# Nanobody design against acyl carrier protein

The target is acyl carrier protein from Mycoplasmatota.

Target sequence: MNFQDIVFKELKKLTKKPFDLDTLIKDLNIDSLDLVLLVSDLESKFKIEIKDEELMNLKTINDIIDIINQKYIK

Starting nanobody, numbered sequentially along the chain: QWQLVESGGGLVQAGGSLRLSCTASGFSIRYYLLGWYRQTAGNEREWVAFISDSGSITYADSVKGRFTISRDNAKNTVYLQMNSLKPEDTAVYYCAAIRFGDYIEIHWGQGTPVTVSS

Co-folded model of the target and the binder:
């Protein structure tokens, strides 16, 4: 499963800014409501739970993909 | 130190109404995205409604038209008005305050049970 393609597709719905794996989430100008809904959708899609302390440490787009890889049960 | 406390839950007949309140202490809700979630036994917590610091609102499809979220920053409180209640709305309801700055801050309440009898 290509988590990067899925995450990039969802992010393109929320921002028109160009981005890559190293882009800071805060620099995408995505509304906080949209970000919360995105996280909720990803948890549901991949059947994972992202703990509060893990969310607090997400800074880049790559961090989102890394946490999915860490928690996804193959 | 930082705390969210829900109140207003209880037992109500189907078709009835309840108003939930969630009051913050130790921080100001002014800059936070506020939300309500609910959880039934054996299931994951699901979001119900959100209201942003700018006043933008969204509802889950299952409650749209029946529930209304609002905030009163002066009282440091977020509300959920629940009308036309159904047995399916039976759950423990949690409020949350979320802020996106350099770090994502999340505060959860302890939950308030709501039971809707048929």
């Amino acid at each position: 499963m290509n988590f990067q393609d899925i995450v990039f597709k969802e992010l393109k719905k929320l921002t028109k800014k160009p981005f890559d794996l190293d882009t800071l989430i805060k620099d995408l100008n995505i509304d906080s409501l949209d970000l919360v809904l995105l996280v909720s959708d990803l948890e549901s899609k991949f059947k994972i739970e992202i703990k509060d302390e893990e969310l607090m440490n997400l800074k880049t787009i790559n961090d989102i993909i890394d946490i999915i890889n860490q928690k996804y049960i193959k | 130190q930082w705390q969210l406390v829900e109140s207003g839950g209880g037992l109500v007949q189907a078709g009835g109404s309840l108003r939930l309140s969630c009051t913050a202490s130790g921080f100001s809700i002014r800059y936070y995205l506020l939300g309500w979630y609910r959880q039934t036994a054996g299931n994951e917590r699901e979001w119900v409604a959100f209201i942003s610091d700018s006043g933008s609102i969204t509802y889950a499809d299952s409650v749209k038209g029946r529930f209304t979220i609002s905030r009163d920053n002066a009282k440091n409180t977020v509300y959920l008005q629940m009308n036309s209640l159904k047995p399916e709305d039976t759950a423990v309801y949690y409020c949350a305050a979320i802020r996106f700055g350099d770090y994502i801050e999340i505060h959860w309440g302890q939950g308030t049970p709501v039971t809707v009898s048929s």

Every structure described here, and every gain, loss or lack of change in binding, is a computational estimate rather than a measurement.

1. The first replacement is F100W, in the binder's CDR3, where Phe100 rests against target Ser32, Leu35 and Val36. With it in place, the predicted verdict for binding is improvement, and this design becomes the template for further replacements. Trp100 contacts target Ile25 and Leu35 and makes a backbone hydrogen bond to Ser32, while binder Thr58 and Ile106 lose their packing against target Leu33 and Leu55, respectively. The broader ring and the hydrogen bond probably outweigh those losses.

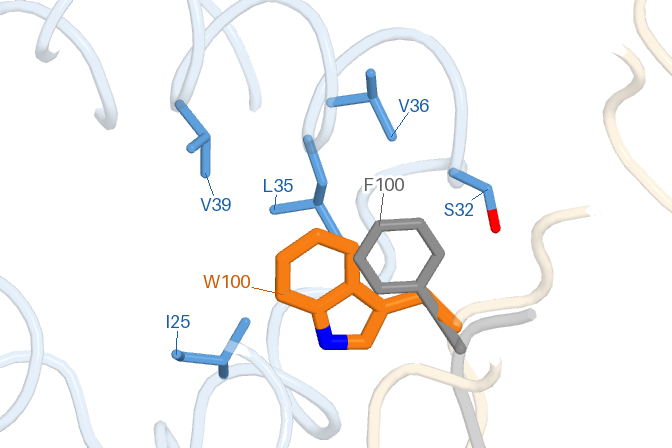
F100W with target Ile25, Ser32, Leu35, Val36 and Val39, showing the old side chain in gray, the new one in orange and target residues in blue. Throughout, dashed lines are the polar contacts of just the one model drawn; the text counts only contacts that most of the models share.

2. In F50A/Y103I, the outgoing Phe50 of CDR2 covers target Leu33, Val36 and Leu37, and Tyr103 of CDR3 grazes target Met56 and Lys59. What the pair does to predicted binding is weaken it greatly, so the template stays. No reliable bound structure emerges. Stripping a ring from that hydrophobic patch is the likelier cause, though this design does not separate the two replacements.

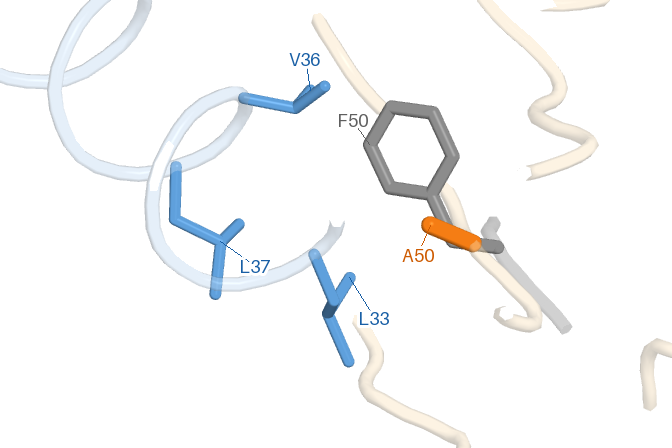
F50A beside target Leu33, Val36 and Leu37.

3. Consider G101D/I104Y, both in CDR3, where Gly101 brushes target Lys26 and Ile104 lies against target Leu55 and Met56. The pair helps modelled binding greatly and enters the template. Tyr104 keeps both contacts and adds packing and a hydrogen bond with target Asp52, while Asp101 still only brushes Lys26. Binder Trp100 trades target Ile25 for Val39. Tyrosine plausibly suits a hydrophobic surface edged by a carboxylate, but Asp101 may also contribute by restraining the loop.

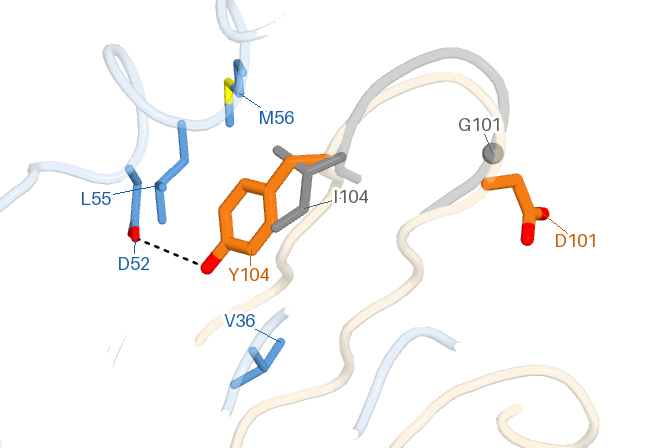
G101D/I104Y with target Val36, Asp52, Leu55 and Met56.

4. Next is Y31D/W100Y/Y103S/Y104L. Tyr31 in CDR1 has no steady partner, and Tyr103 is peripheral. Trp100 now covers target Ser32, Leu35, Val36 and Val39, and Tyr104 engages target Asp52, Leu55 and Met56. Prediction places this design far below the template, which is kept. Tyr100 contacts target Ile25, Lys26, Ser32 and Leu35 and hydrogen-bonds to the Lys26 backbone, while Leu104 moves to target Leu35 and Val36. Ser103 meets target Met56, Asp102 swaps packing for a salt bridge with target Lys26, and Ile106 leaves target Asp52. The new polar contacts apparently cannot repay the grip lost around Asp52 and Val39.

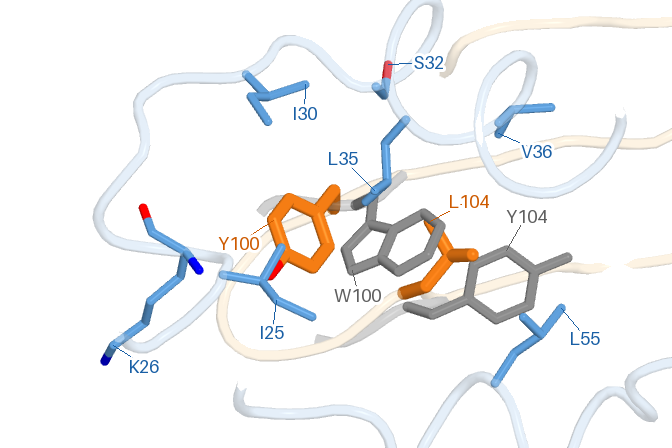
W100Y/Y104L with target Ile25, Lys26, Ser32, Leu35, Val36 and Leu55.

5. L33G/T58R/D101E/Y104L spans all three CDRs. Binder Leu33 sits against target Ser32, Leu33 and Val36, and Tyr104 bonds to target Asp52. Thr58 skims target Leu33 and Leu37, as Asp101 does target Lys26. If these replacements are introduced, the computed verdict is severe impairment, and none is kept. The binder cannot be placed with confidence. Losing both the CDR1 leucine and the tyrosine ring could loosen two parts of the interface at once.

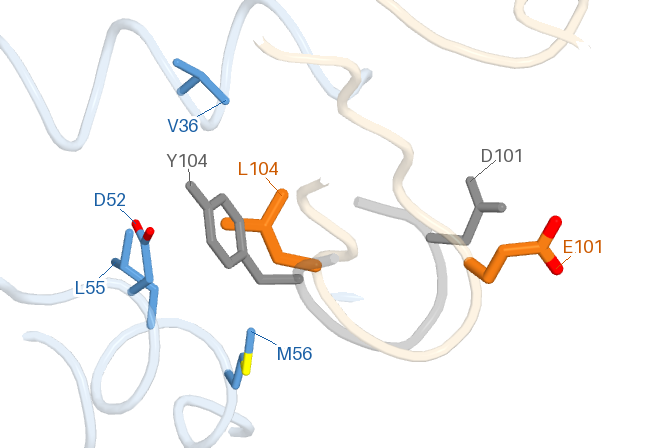
D101E/Y104L laid onto the template's pose, with target Val36, Asp52, Leu55 and Met56.

6. F50W/D102T/Y104F/I106T alters Phe50, over target Leu33, Val36 and Leu37; Asp102, against target Lys26; and Tyr104 and Ile106, both at target Asp52. Its expected effect is to weaken binding sharply, and the template stands. The modelled complex is too uncertain to yield contacts. Tryptophan may crowd position 50, and Phe104 lacks a hydroxyl for Asp52, but neither effect is isolated.

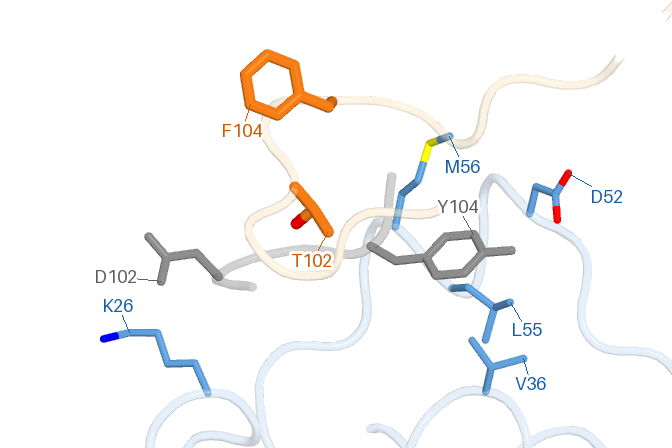
D102T/Y104F laid onto the template's pose, with target Lys26, Asp52, Leu55 and Met56.

7. Take S52D, in CDR2, where binder Ser52 has no lasting contact with the target. It leaves predicted binding about the same and is not carried forward. The new aspartate lies near the like charge of target Asp31. Any repulsion seems to cost little, perhaps because water screens it.

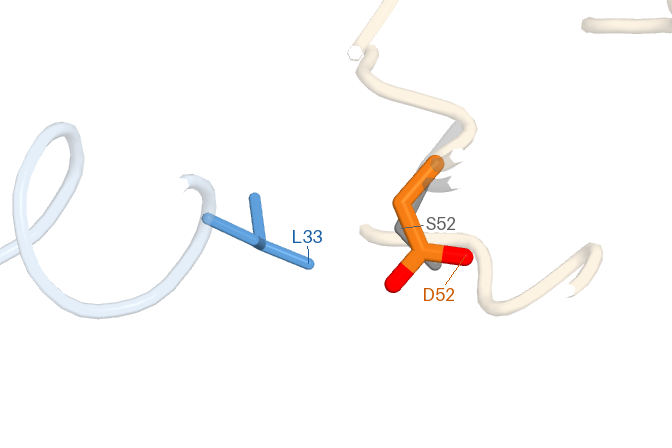
Binder S52D beside target Leu33.

8. F50R/Y103W replaces the ring over target Leu33, Val36 and Leu37, along with the tyrosine that grazes target Met56 and Lys59. The calculation puts this design well below the template, and it is dropped. No dependable binding arrangement is found. A charged arginine is probably a poor partner for three aliphatic side chains, although the bulk of Trp103 may also matter.

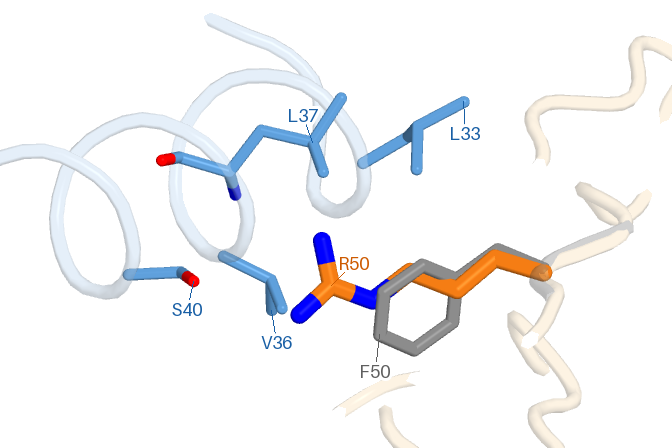
F50R laid onto the template's pose, with target Leu33, Val36, Leu37 and Ser40.

9. In Y31D/S56T/Y103V/I106V, the old Tyr31 has no steady contact, Ser56 in CDR2 skims target Leu33, Tyr103 grazes target Met56 and Lys59, and Ile106 leans on target Asp52. With all four introduced, the predicted verdict is improvement, and the design becomes the template. Thr56 now packs against target Leu33 and Val103 against target Met56. Val106 keeps the Asp52 contact, and binder Asp31 finds no partner. Compact, branched side chains may fit these hydrophobic edges more snugly, but the gain belongs to the set.

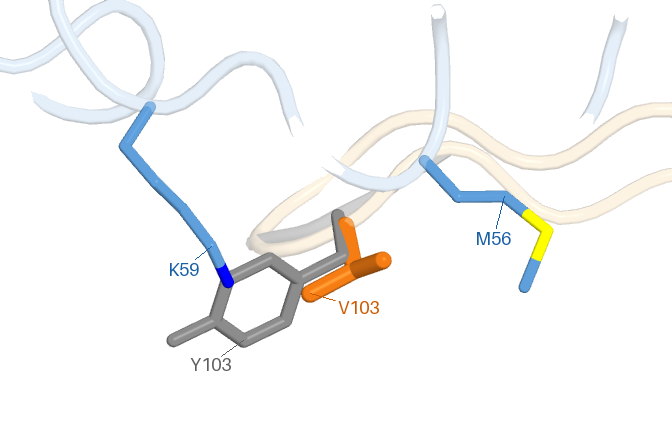
Y103V beside target Met56 and Lys59.

10. F50P/D101K changes Phe50, on target Leu33, Val36 and Leu37, and Asp101, at the fringe of target Lys26. What this does to modelled binding is weaken it severely, so the template is retained. Pro50 reaches only target Leu33, and Lys101 stays marginal. Binder Leu33 loses target Val36, while Thr58 picks up target Leu37. Proline likely leaves the patch poorly covered and may distort the strand, and bringing two lysines close could add a penalty.

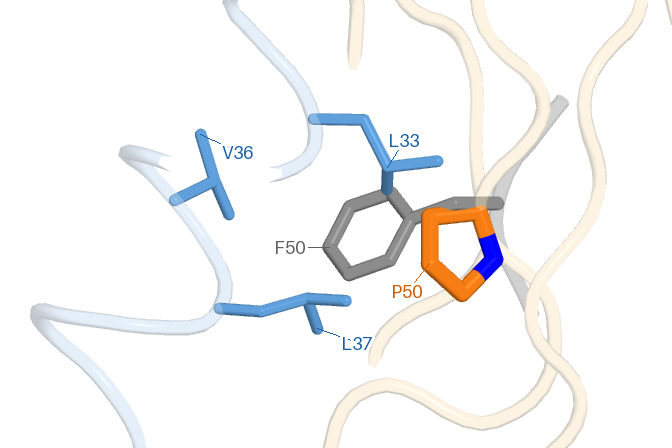
F50P with target Leu33, Val36 and Leu37.

11. Now for W100L/D101S. Trp100 spans target Ser32, Leu35, Val36 and Val39, whereas Asp101 hardly reaches target Lys26. The pair hurts predicted binding badly and is discarded. There is no trustworthy complex to inspect. Leucine is probably too small to stand in for the indole, though a contribution from Ser101 cannot be excluded.

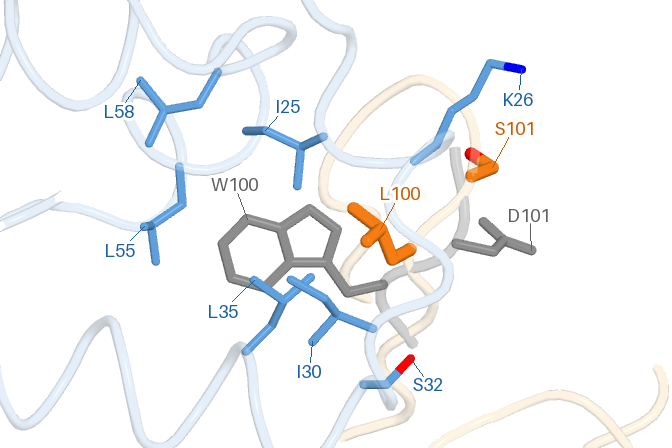
W100L/D101S with target Ile25, Lys26, Ser32, Leu35 and Leu55.

12. F50I alone replaces the ring lying across target Leu33, Val36 and Leu37. Computed binding falls below that of the template, which remains in use. Ile50 holds only target Leu33, and binder Thr58 takes up target Leu37. Hydrophobicity alone thus seems insufficient: the length and flat face of phenylalanine appear necessary to reach all three residues.

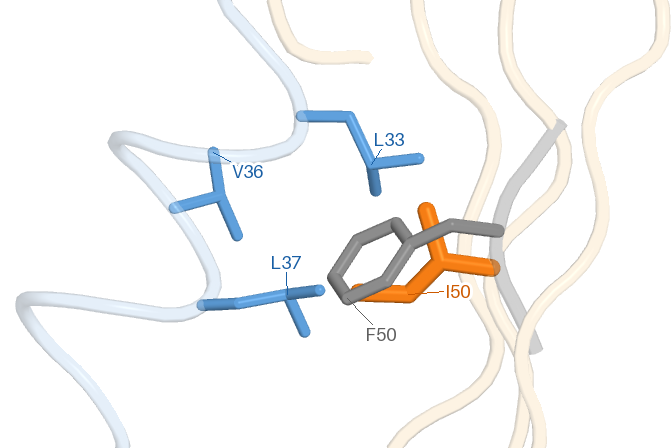
F50I with target Leu33, Val36 and Leu37.

13. W100Y by itself exchanges the indole that covers target Ser32, Leu35, Val36 and Val39. If it is introduced, the expected verdict is a large impairment, so Trp100 stays. Tyr100 preserves the backbone hydrogen bond and the packing at Ser32 and Leu35 but misses both valines, and binder Val103 loses target Met56. Since the hydrogen bond survives, tryptophan's advantage probably lies in its larger nonpolar surface.

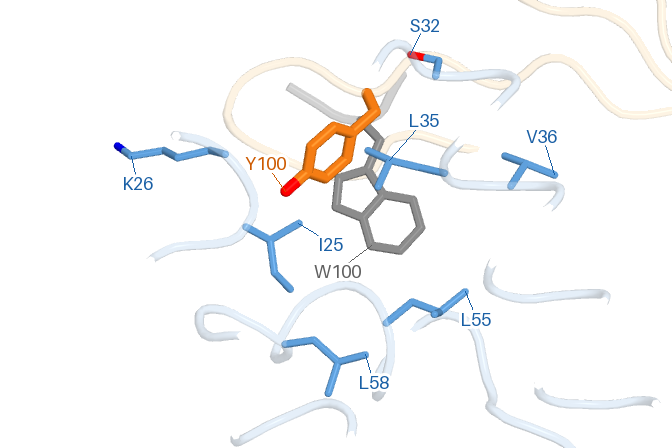
W100Y with target Ile25, Lys26, Ser32, Leu35 and Val36.

14. D101E/D102E lengthens two CDR3 acids, each now in only glancing contact with target Lys26. What it does to predicted binding is leave it roughly as is, and the template keeps its aspartates. Glu102 settles against Lys26, Glu101 remains marginal, and binder Val103 slips off target Met56. The gain and loss may cancel, or both may be minor.

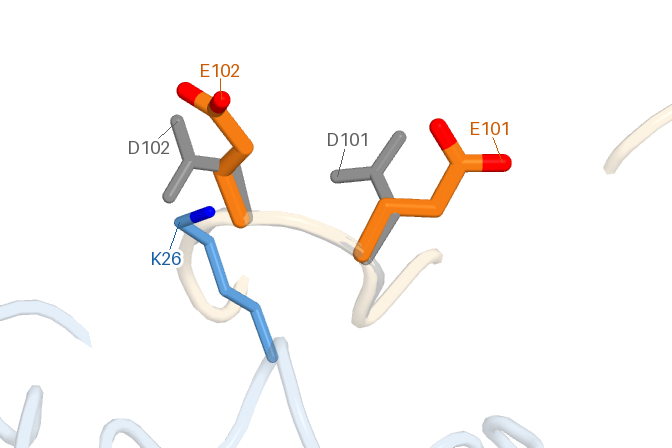
D101E/D102E beside target Lys26.

15. Turn to L33V/T58D/D101N/Y104H. Binder Leu33 contacts target Ser32, Leu33 and Val36, and Tyr104 holds target Asp52, Leu55 and Met56, while Thr58 and Asp101 touch the target only lightly. The set greatly harms modelled binding and is not adopted. The binder's position is unresolved. Valine and histidine may fall short of the surfaces their predecessors cover, and Asp58 would put a charge near target Leu33 and Leu37.

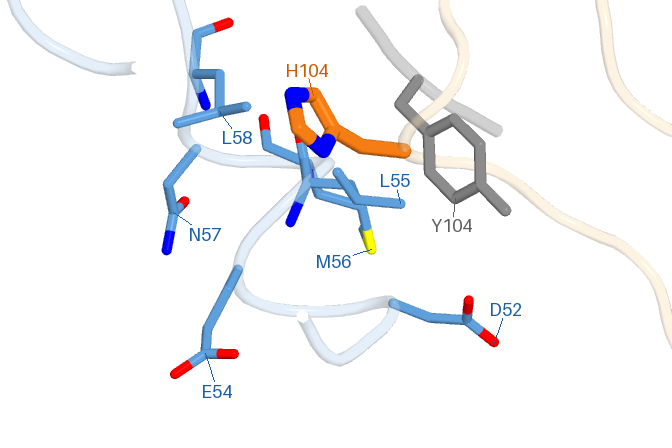
Y104H laid onto the template's pose, with target Asp52, Leu55 and Met56 and their neighbours.

16. R99K/W100Y/D102I/V103Y lies wholly in CDR3. Arg99 and Asp102 skim target Ser32 and Lys26, respectively; Trp100 covers target Ser32, Leu35, Val36 and Val39; and Val103 rests on target Met56. Prediction ranks this design far below the template, which is unchanged. Lys99 and Ile102 stay marginal, Tyr100 again misses both valines, and Tyr103 only grazes target Met56 and Lys59. Given design 13, W100Y could account for the drop by itself.

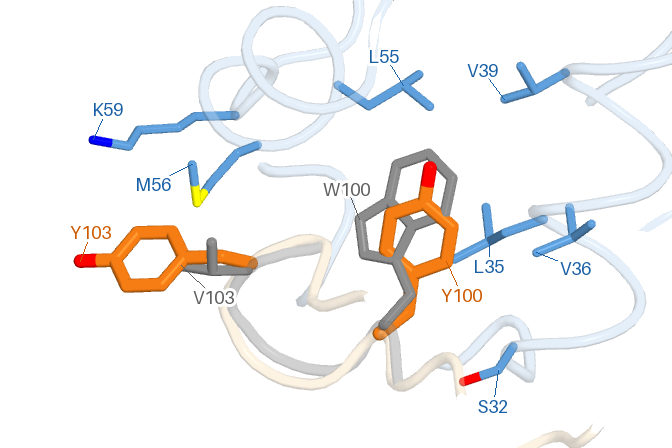
W100Y/V103Y with target Ser32, Leu35, Val36, Val39, Met56 and Lys59.

The best overall is design 9, which carries Y31D/S56T/F100W/G101D/Y103V/I104Y/I106V relative to the start. Its predicted binding is far better than the starting nanobody's, and its interface is modelled with confidence.

Final sequence: QWQLVESGGGLVQAGGSLRLSCTASGFSIRDYLLGWYRQTAGNEREWVAFISDSGTITYADSVKGRFTISRDNAKNTVYLQMNSLKPEDTAVYYCAAIRWDDVYEVHWGQGTPVTVSS

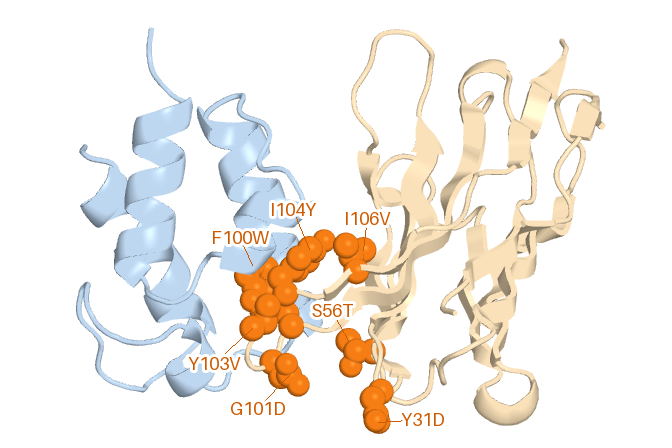
The whole final complex, with the target in pale blue, the binder in pale orange and side chains that differ from the start as orange spheres.

The predictions favor a binder that covers the target's hydrophobic helical face, from Leu33 to Val39, and reaches across to Asp52, Leu55 and Met56. Three binder aromatics appear to carry this interface: Phe50 over target Leu33, Val36 and Leu37; Trp100 over target Ser32, Leu35, Val36 and Val39; and Tyr104, with packing at target Leu55 and Met56 and a hydrogen bond to Asp52. Single replacements support the first two, whereas the case for Tyr104, like that for binder Leu33, rests on combined ones.

Around them, the favored design has compact, branched side chains at binder positions 56, 103 and 106. Binder Ile98 contacts target Val36, and framework Trp47 and Trp108 hydrogen-bond to target Ser40 and Asp52, respectively, though none of these is varied. Binder position 52 tolerates aspartate, and 101 and 102 tolerate glutamate, without benefit. The predictions argue against shrinking or charging position 50, using anything smaller than tryptophan at 100, giving up the tyrosine at 104, or trading central packing for polar contacts at target Lys26.